Side-chain substitutions in a minibinder against a DjlA domain protein

The target was a co-chaperone DjlA N-terminal domain-containing protein from Alphaproteobacteria. Its binding site was a largely helical surface, with a leucine-rich hydrophobic patch and several polar and charged side chains. All complexes described here were computed models, and all binding outcomes were predictions drawn from them, not measurements.

Target sequence: MNTLDQESIIGVTALLVHAAKIDEKYSENEKKLIREFIKSYLKDDNIEEILKKAEELEHNSNQLLNFTNSIKKSTVEVKSDIIEHLWKIIISDNLVDQYESNLMRRICGLIYFPDKMSAEIKLKLQNDK

Starting binder, 75 residues: SMSKKEKLALFAMLFRRFQFNELFYRLYREMYRDLIAEGISPDDPDVRDAAREMHGALRDARELRSQIIAVLASL

The predicted pose of the binder on its target:
Amino acid sequence: MNTLDQESIIGVTALLVHAAKIDEKYSENEKKLIREFIKSYLKDDNIEEILKKAEELEHNSNQLLNFTNSIKKSTVEVKSDIIEHLWKIIISDNLVDQYESNLMRRICGLIYFPDKMSAEIKLKLQNDK
Amino acid sequence: SMSKKEKLALFAMLFRRFQFNELFYRLYREMYRDLIAEGISPDDPDVRDAAREMHGALRDARELRSQIIAVLASL
């Protein structure tokens, strides 16, 4: 089981919240997806407290992406999981515009995750609906 | 044409996108500078990629800034 420290979980969750807000709609379905991500890393902790901290970080942060340095050191499995959750949220509105495409490419570059692997994850999710 | 309420919503969206691209610019600039300070060749793919993303994020942030100014001027 791969692990993330709590600051990294809050940072990734804030990024997921940002992705959910890209179209100015932050739905309960997107919150459900984000809670599932938190739960997968924090089995016994207060999911709602982490979500609240992440929402505050996303709203007020010019430091939103500082967590990416710690993610660089994580396994390809953890990186893949983060990228998959981002794509799930972005694809949920059925349209990926240029901002979302650039966001994903630039996140991948900051954490040294191959663009080819990101594209494979996106395609898999689009084929699943 | 857009209502005032719609223009304020557009402003909020553009401003968040601007902030994120400005953050990308700063992070890639820092990555580029770190690679150069470590003595890695400017021809190295990692250096070239950092420079490309740094310049692209700056360009995107500048475009969003222009759109923000236009929206504010239309209020």

The binder's first helix laid Phe20, Phe24, Leu27 and Tyr28 across the patch, while Glu53 and Asp60 on its second helix paired with target arginines. Each mutant was made from the best design so far, the incumbent, and compared with it.

1. Binder leucine 64, on the second helix and without steady target contact, was changed to tyrosine. The substitution was predicted to be favorable for binding, and the mutant became the incumbent. The new ring packed against target Tyr99, suggesting that the longer, aromatic side chain spanned a gap that leucine had left open.

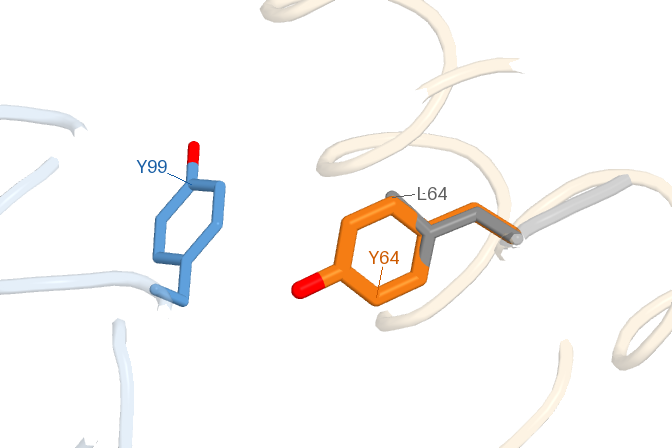
Binder leucine 64 to tyrosine beside target Tyr99, with the old side chain gray, the new one orange and the target blue. Only one of the repeated predictions is pictured each time, with dashes for its possible hydrogen bonds; the discussion ignores those that don't recur across predictions.

2. Binder leucine 35, on the first helix and also lacking a steady partner, was changed to tyrosine. Predicted binding was essentially unchanged relative to the incumbent, which was kept. The tyrosine only grazed target Tyr112, probably burying too little surface to matter. Binder Arg16 lost a hydrogen bond to the backbone of target Glu58, at no evident cost.

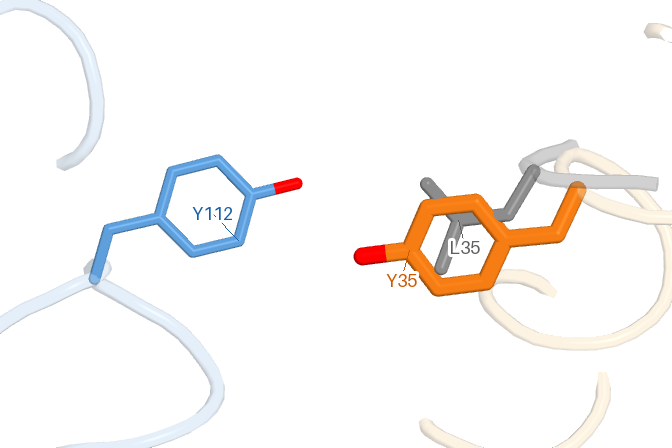
Binder leucine 35 to tyrosine, with target Tyr112.

3. On the binder's first helix, arginine 17 was changed to tyrosine and asparagine 21 to tryptophan. The arginine had formed a salt bridge with target Asp97 and lain against Tyr99; the asparagine had hydrogen-bonded to target Arg106. Modelled binding deteriorated sharply. Tyr17 met target Ile22 and Tyr99, and Trp21 met target Tyr99, Asn102, Leu103 and Arg106, but binder Phe24 and Asp60 each lost an interaction. The added bulk may have unsettled these neighbors, although neither substitution could be blamed alone.

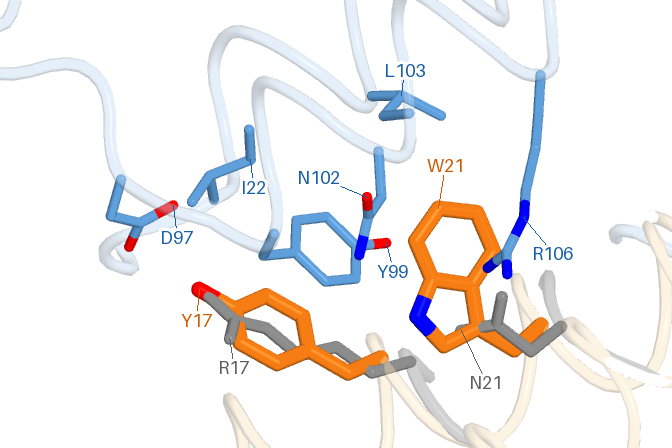
Binder arginine 17 to tyrosine and asparagine 21 to tryptophan, with target Ile22, Asp97, Tyr99 and Arg106.

4. Binder glutamine 19, on the first helix, was changed to leucine, and glycine 56, on the second, to glutamine. They had lightly touched target Ser61 and Arg106, respectively. The complex was predicted to form far less readily. The binder could not be placed reliably, so no new contacts were available to explain the loss.

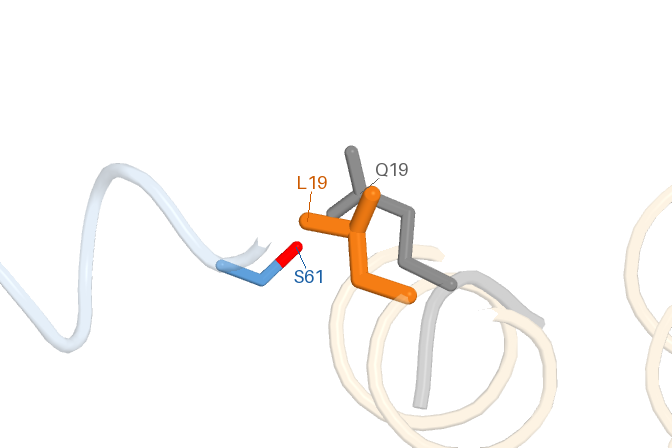
Binder glutamine 19 to leucine, with target Ser61.

5. Binder glutamine 19, which had brushed target Ser61, was changed to leucine on its own. The mutant's predicted grip was far looser than before, so this substitution could have sufficed for the preceding result. Leucine still brushed the serine, and the backbone hydrogen bond lost by binder Arg16 had been dispensable in mutant 2. The contacts thus explained little, though a polar side chain may better suit this target loop.

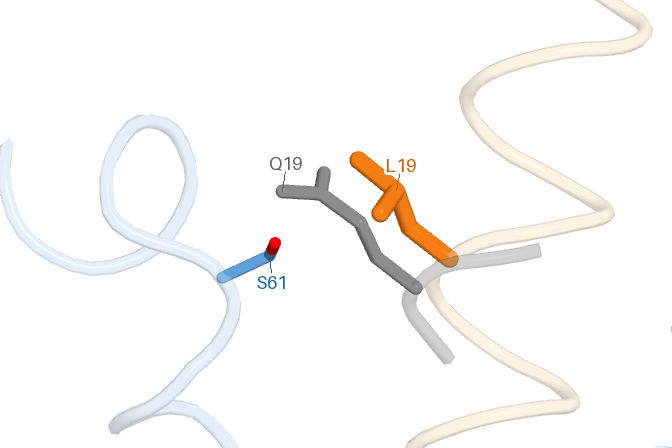
Binder glutamine 19 to leucine as a single substitution, beside target Ser61.

6. On the binder's first helix, arginine 16 was changed to leucine and leucine 23 to valine. The arginine had held target Glu58 by a salt bridge and a backbone hydrogen bond; the leucine had rested on target Leu65. The pair was computed to be strongly unfavorable for binding. Leu16 lay against target His18, while Val23 still reached target Leu65. Loss of the charge pair was a plausible cause, but could not be separated from the shortening at position 23.

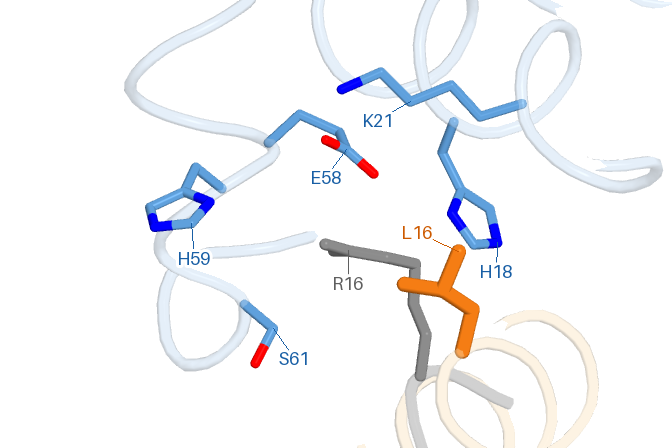
Binder arginine 16 to leucine, with target His18, Lys21 and Glu58.

7. Binder arginine 17, partner of target Asp97 and Tyr99, was changed to histidine, and asparagine 21, hydrogen-bonded to target Arg106, to leucine. Predicted binding weakened relative to the incumbent. Histidine kept only the Tyr99 contact, leucine scarcely reached Arg106, and binder Asp60 lost its hydrogen bond to target Asn102. As in mutant 3, a disturbed polar network may have been responsible, with each substitution's share unknown.

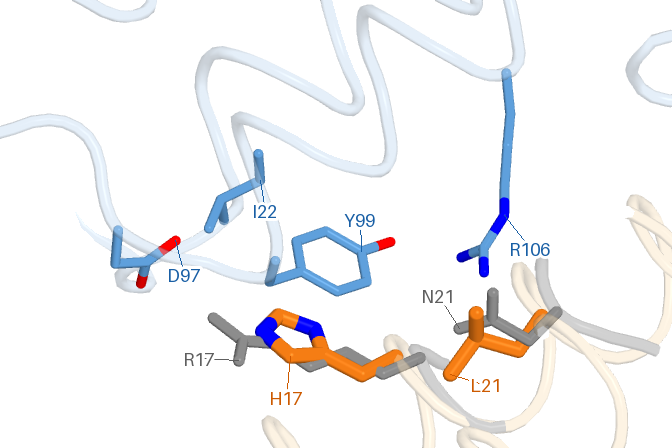
Binder arginine 17 to histidine and asparagine 21 to leucine, with target Asp97, Tyr99 and Arg106.

8. Binder phenylalanine 24 was changed to arginine, and tyrosine 64 back to leucine. The phenylalanine had sat among target Leu65, Leu103, Arg106, Ile107 and Leu110, and the tyrosine against target Tyr99. Computed binding deteriorated greatly, and no dependable arrangement of the complex emerged. The reversion gave up an earlier gain, and a positive charge among hydrocarbons, next to a target arginine, probably added a penalty.

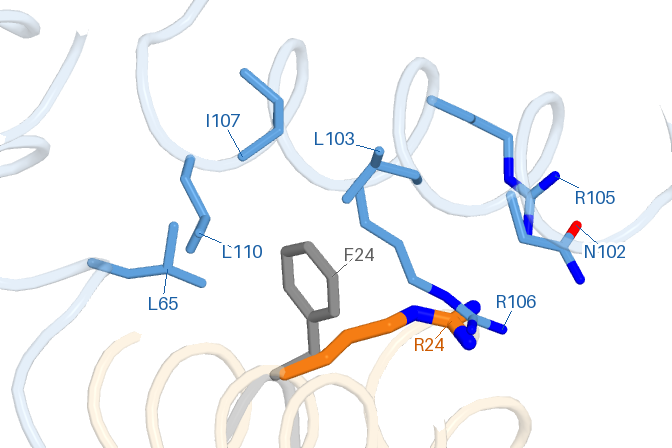
Binder phenylalanine 24 to arginine, overlaid on the incumbent's pose, with target Leu65, Leu103, Arg106 and Leu110.

9. Binder phenylalanine 20 and leucine 35 were both changed to tyrosine. The former had contacted target Leu15, His18, Leu64 and Leu103; the latter had no steady partner. The complex was expected to form more readily, and both substitutions passed into the new incumbent. Tyr20 kept those contacts except Leu15, Tyr35 made no lasting contact, and binder Met31 left target Tyr112. The neutral result of mutant 2 pointed toward position 20, but the contacts did not explain the gain.

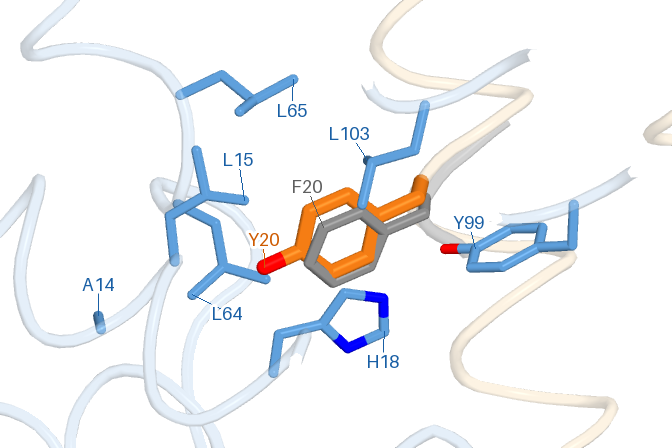
Binder phenylalanine 20 to tyrosine, with target Leu15, His18, Leu64 and Leu103.

10. Binder tyrosine 64, which lay against target Tyr99, was changed to isoleucine. The modelled grip was looser than before. Isoleucine found no steady contact, although binder Tyr20 gained one with target Leu65. Like the original leucine, it apparently lacked the reach and flat face needed to engage the target's ring.

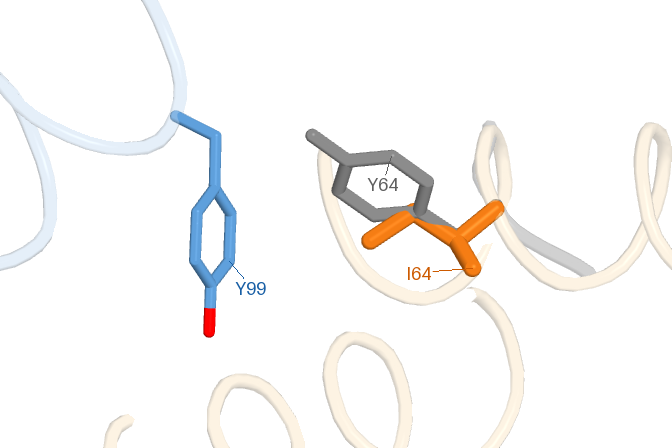
Binder tyrosine 64 to isoleucine, with target Tyr99.

11. Binder phenylalanine 24, surrounded by target Leu65, Leu103, Arg106, Ile107 and Leu110, was changed to leucine. The substitution was predicted to be highly unfavorable for binding. Of those partners, only Leu65 and Arg106 remained. Hydrophobic character alone seemed insufficient, since the smaller side chain could not span the patch.

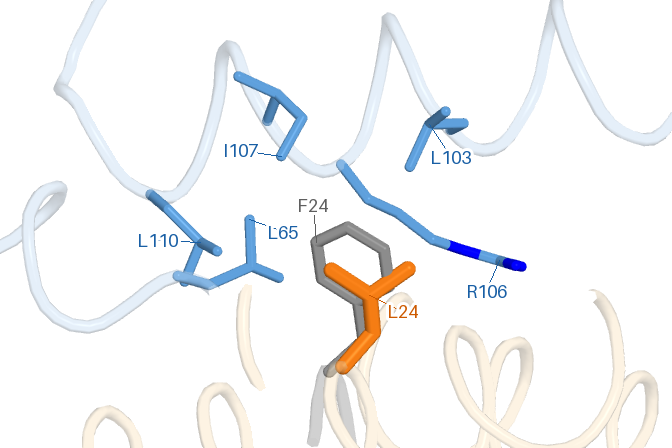
Binder phenylalanine 24 to leucine, with target Leu65, Leu103, Arg106, Ile107 and Leu110.

12. Binder tyrosine 20, in contact with target His18, Leu64 and Leu103, was changed to methionine. Predicted binding improved relative to the incumbent, which this mutant replaced. Methionine retained those partners and added target Leu65 and Tyr99. Its flexible, nonpolar chain probably followed the uneven surface more closely than a rigid ring could.

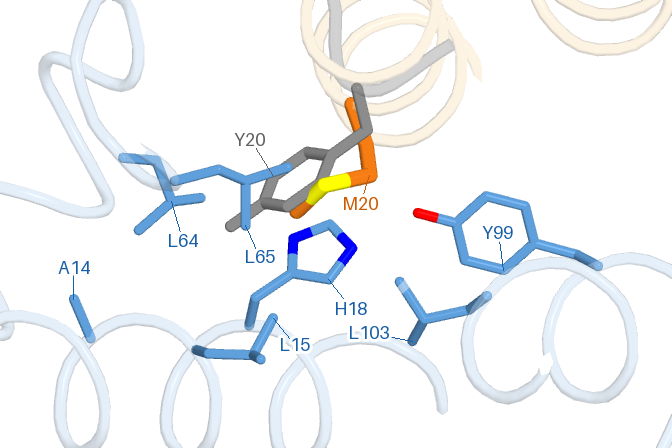
Binder tyrosine 20 to methionine, with target His18, Leu64, Leu65, Tyr99 and Leu103.

13. Binder aspartate 60 was changed to alanine. From the second helix, it had made a hydrogen bond to target Asn102 and a salt bridge with target Arg106. Modelled binding deteriorated. Alanine held neither partner, and new packing between binder Gln19 and target Ser61 did not compensate. The carboxylate had likely helped fasten this helix to the site's polar edge.

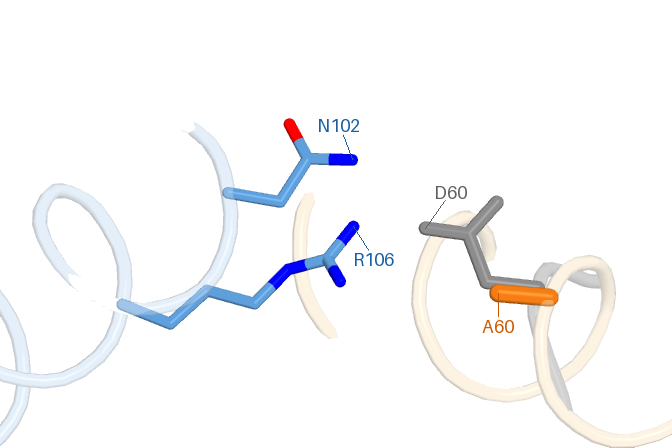
Binder aspartate 60 to alanine, with target Asn102 and Arg106.

14. Binder leucine 23 was changed to arginine, and tyrosine 35 to alanine. The leucine had lain against target Asn62, Leu64 and Leu65, while the tyrosine had skimmed target Tyr112. The complex was predicted to form about as readily, and the incumbent stayed. Arg23 kept target Leu65 and hydrogen-bonded to target Asn66, Ala35 had no steady partner, and binder Met31 parted from target Leu110. The new polar bond may have offset the lost packing.

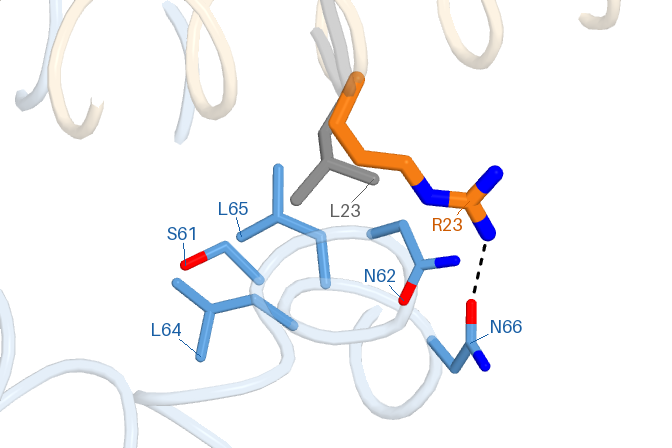
Binder leucine 23 to arginine, with target Asn62, Leu64, Leu65 and Asn66.

15. Binder phenylalanine 24, still spanning the same hydrophobic patch, was again changed to leucine, now with methionine at position 20. The computed grip was looser than the incumbent's. Once more the contacts with target Leu103, Ile107 and Leu110 disappeared, suggesting that better packing nearby could not replace the ring.

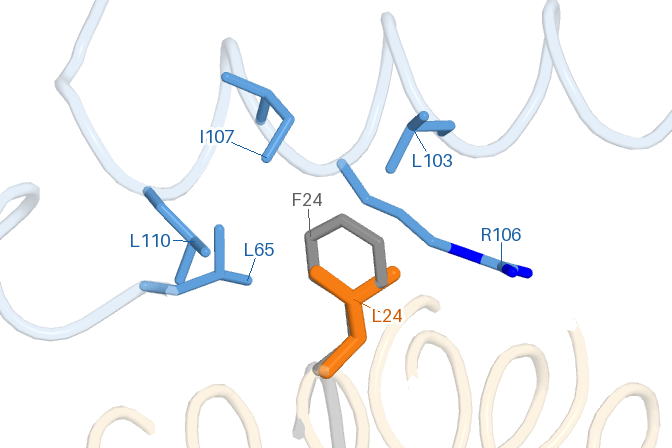
Binder phenylalanine 24 to leucine, among target Leu65, Leu103, Arg106, Ile107 and Leu110.

16. Binder arginine 17, salt-bridged to target Asp97 and resting on target Tyr99, was changed to lysine. The substitution was predicted to be roughly neutral for binding and was not carried forward. Lysine lost the salt bridge but packed against target Ile22 and Tyr99. That bridge therefore seemed replaceable, at least by another long, positively charged side chain.

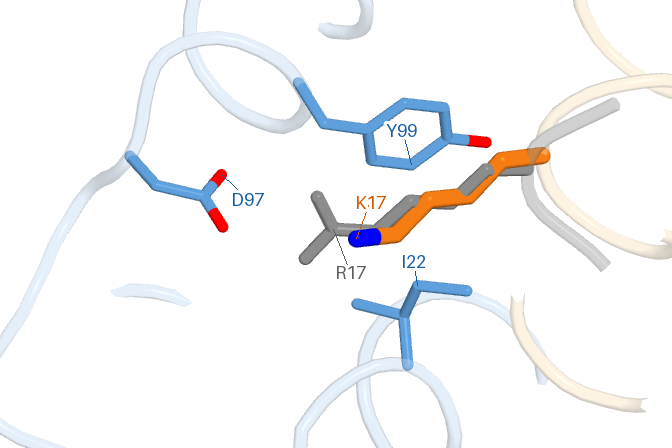
Binder arginine 17 to lysine, with target Ile22, Asp97 and Tyr99.

17. Binder methionine 20, nestled among target His18, Leu64, Leu65, Tyr99 and Leu103, was changed to arginine. Predicted binding weakened greatly relative to the incumbent, and the binder's placement became uncertain. Arginine is also long and flexible, so the likely obstacle was the cost of stripping water from its charge in mostly nonpolar surroundings.

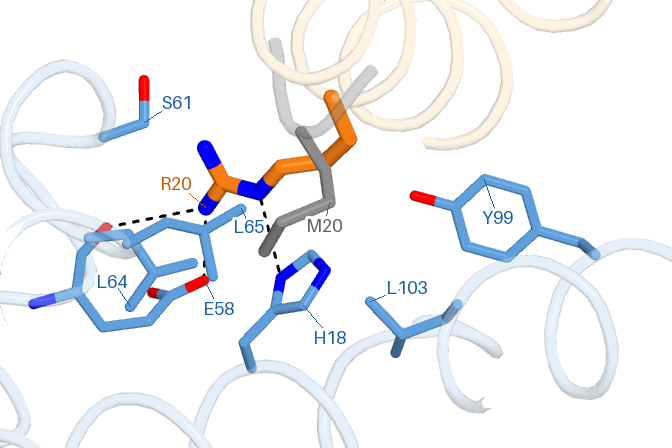
Binder methionine 20 to arginine, with target His18, Leu64, Leu65, Tyr99 and Leu103.

18. Binder phenylalanine 24, lying against target Leu65, Leu103, Arg106, Ile107 and Leu110, was changed to glutamate. Modelled binding deteriorated severely. Glutamate packed against target Arg106 and formed a salt bridge with it, but lost the other partners. A complementary charge apparently could not repay the loss of hydrophobic burial.

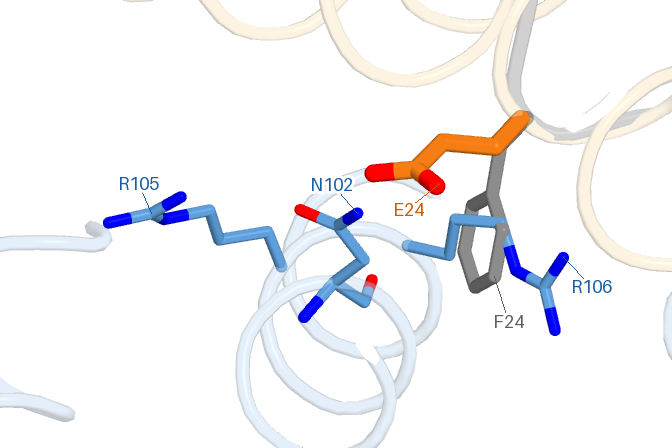
Binder phenylalanine 24 to glutamate, with the incumbent overlaid on the new pose, beside target Asn102, Arg105 and Arg106.

The best design was mutant 12, predicted to bind far better than the start, with a confidently modelled interface. Its net substitutions were phenylalanine 20 to methionine, leucine 35 to tyrosine and leucine 64 to tyrosine.

Final binder: SMSKKEKLALFAMLFRRFQMNELFYRLYREMYRDYIAEGISPDDPDVRDAAREMHGALRDAREYRSQIIAVLASL

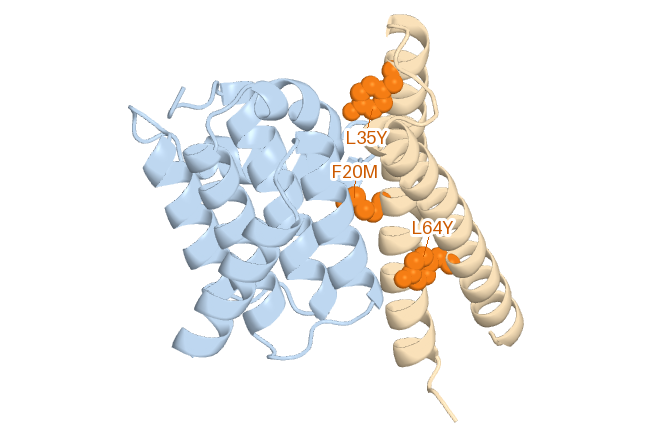
The whole final complex, with the target pale blue, the binder pale orange and side chains that differ from the start as orange spheres.

For this target, the predictions favored a closely fitted nonpolar center: phenylalanine at binder position 24 and flexible methionine at 20, with tyrosine at 64 reaching target Tyr99. Around that center they favored polar partners, namely aspartate at 60 for target Asn102 and Arg106, and glutamine at 19 beside target Ser61. Binder Arg16 and Asn21 seemed worth keeping, though each was changed only alongside another residue. Binder Leu27, Tyr28 and Glu53 also formed part of the interface but were never varied.

The models tolerated lysine at binder position 17, and arginine at 23 together with alanine at 35, a position that showed no benefit of its own. They disfavored charge at 20 or 24, a smaller side chain at 24, aliphatic residues at 64, leucine at 19 and removal of the carboxylate at 60.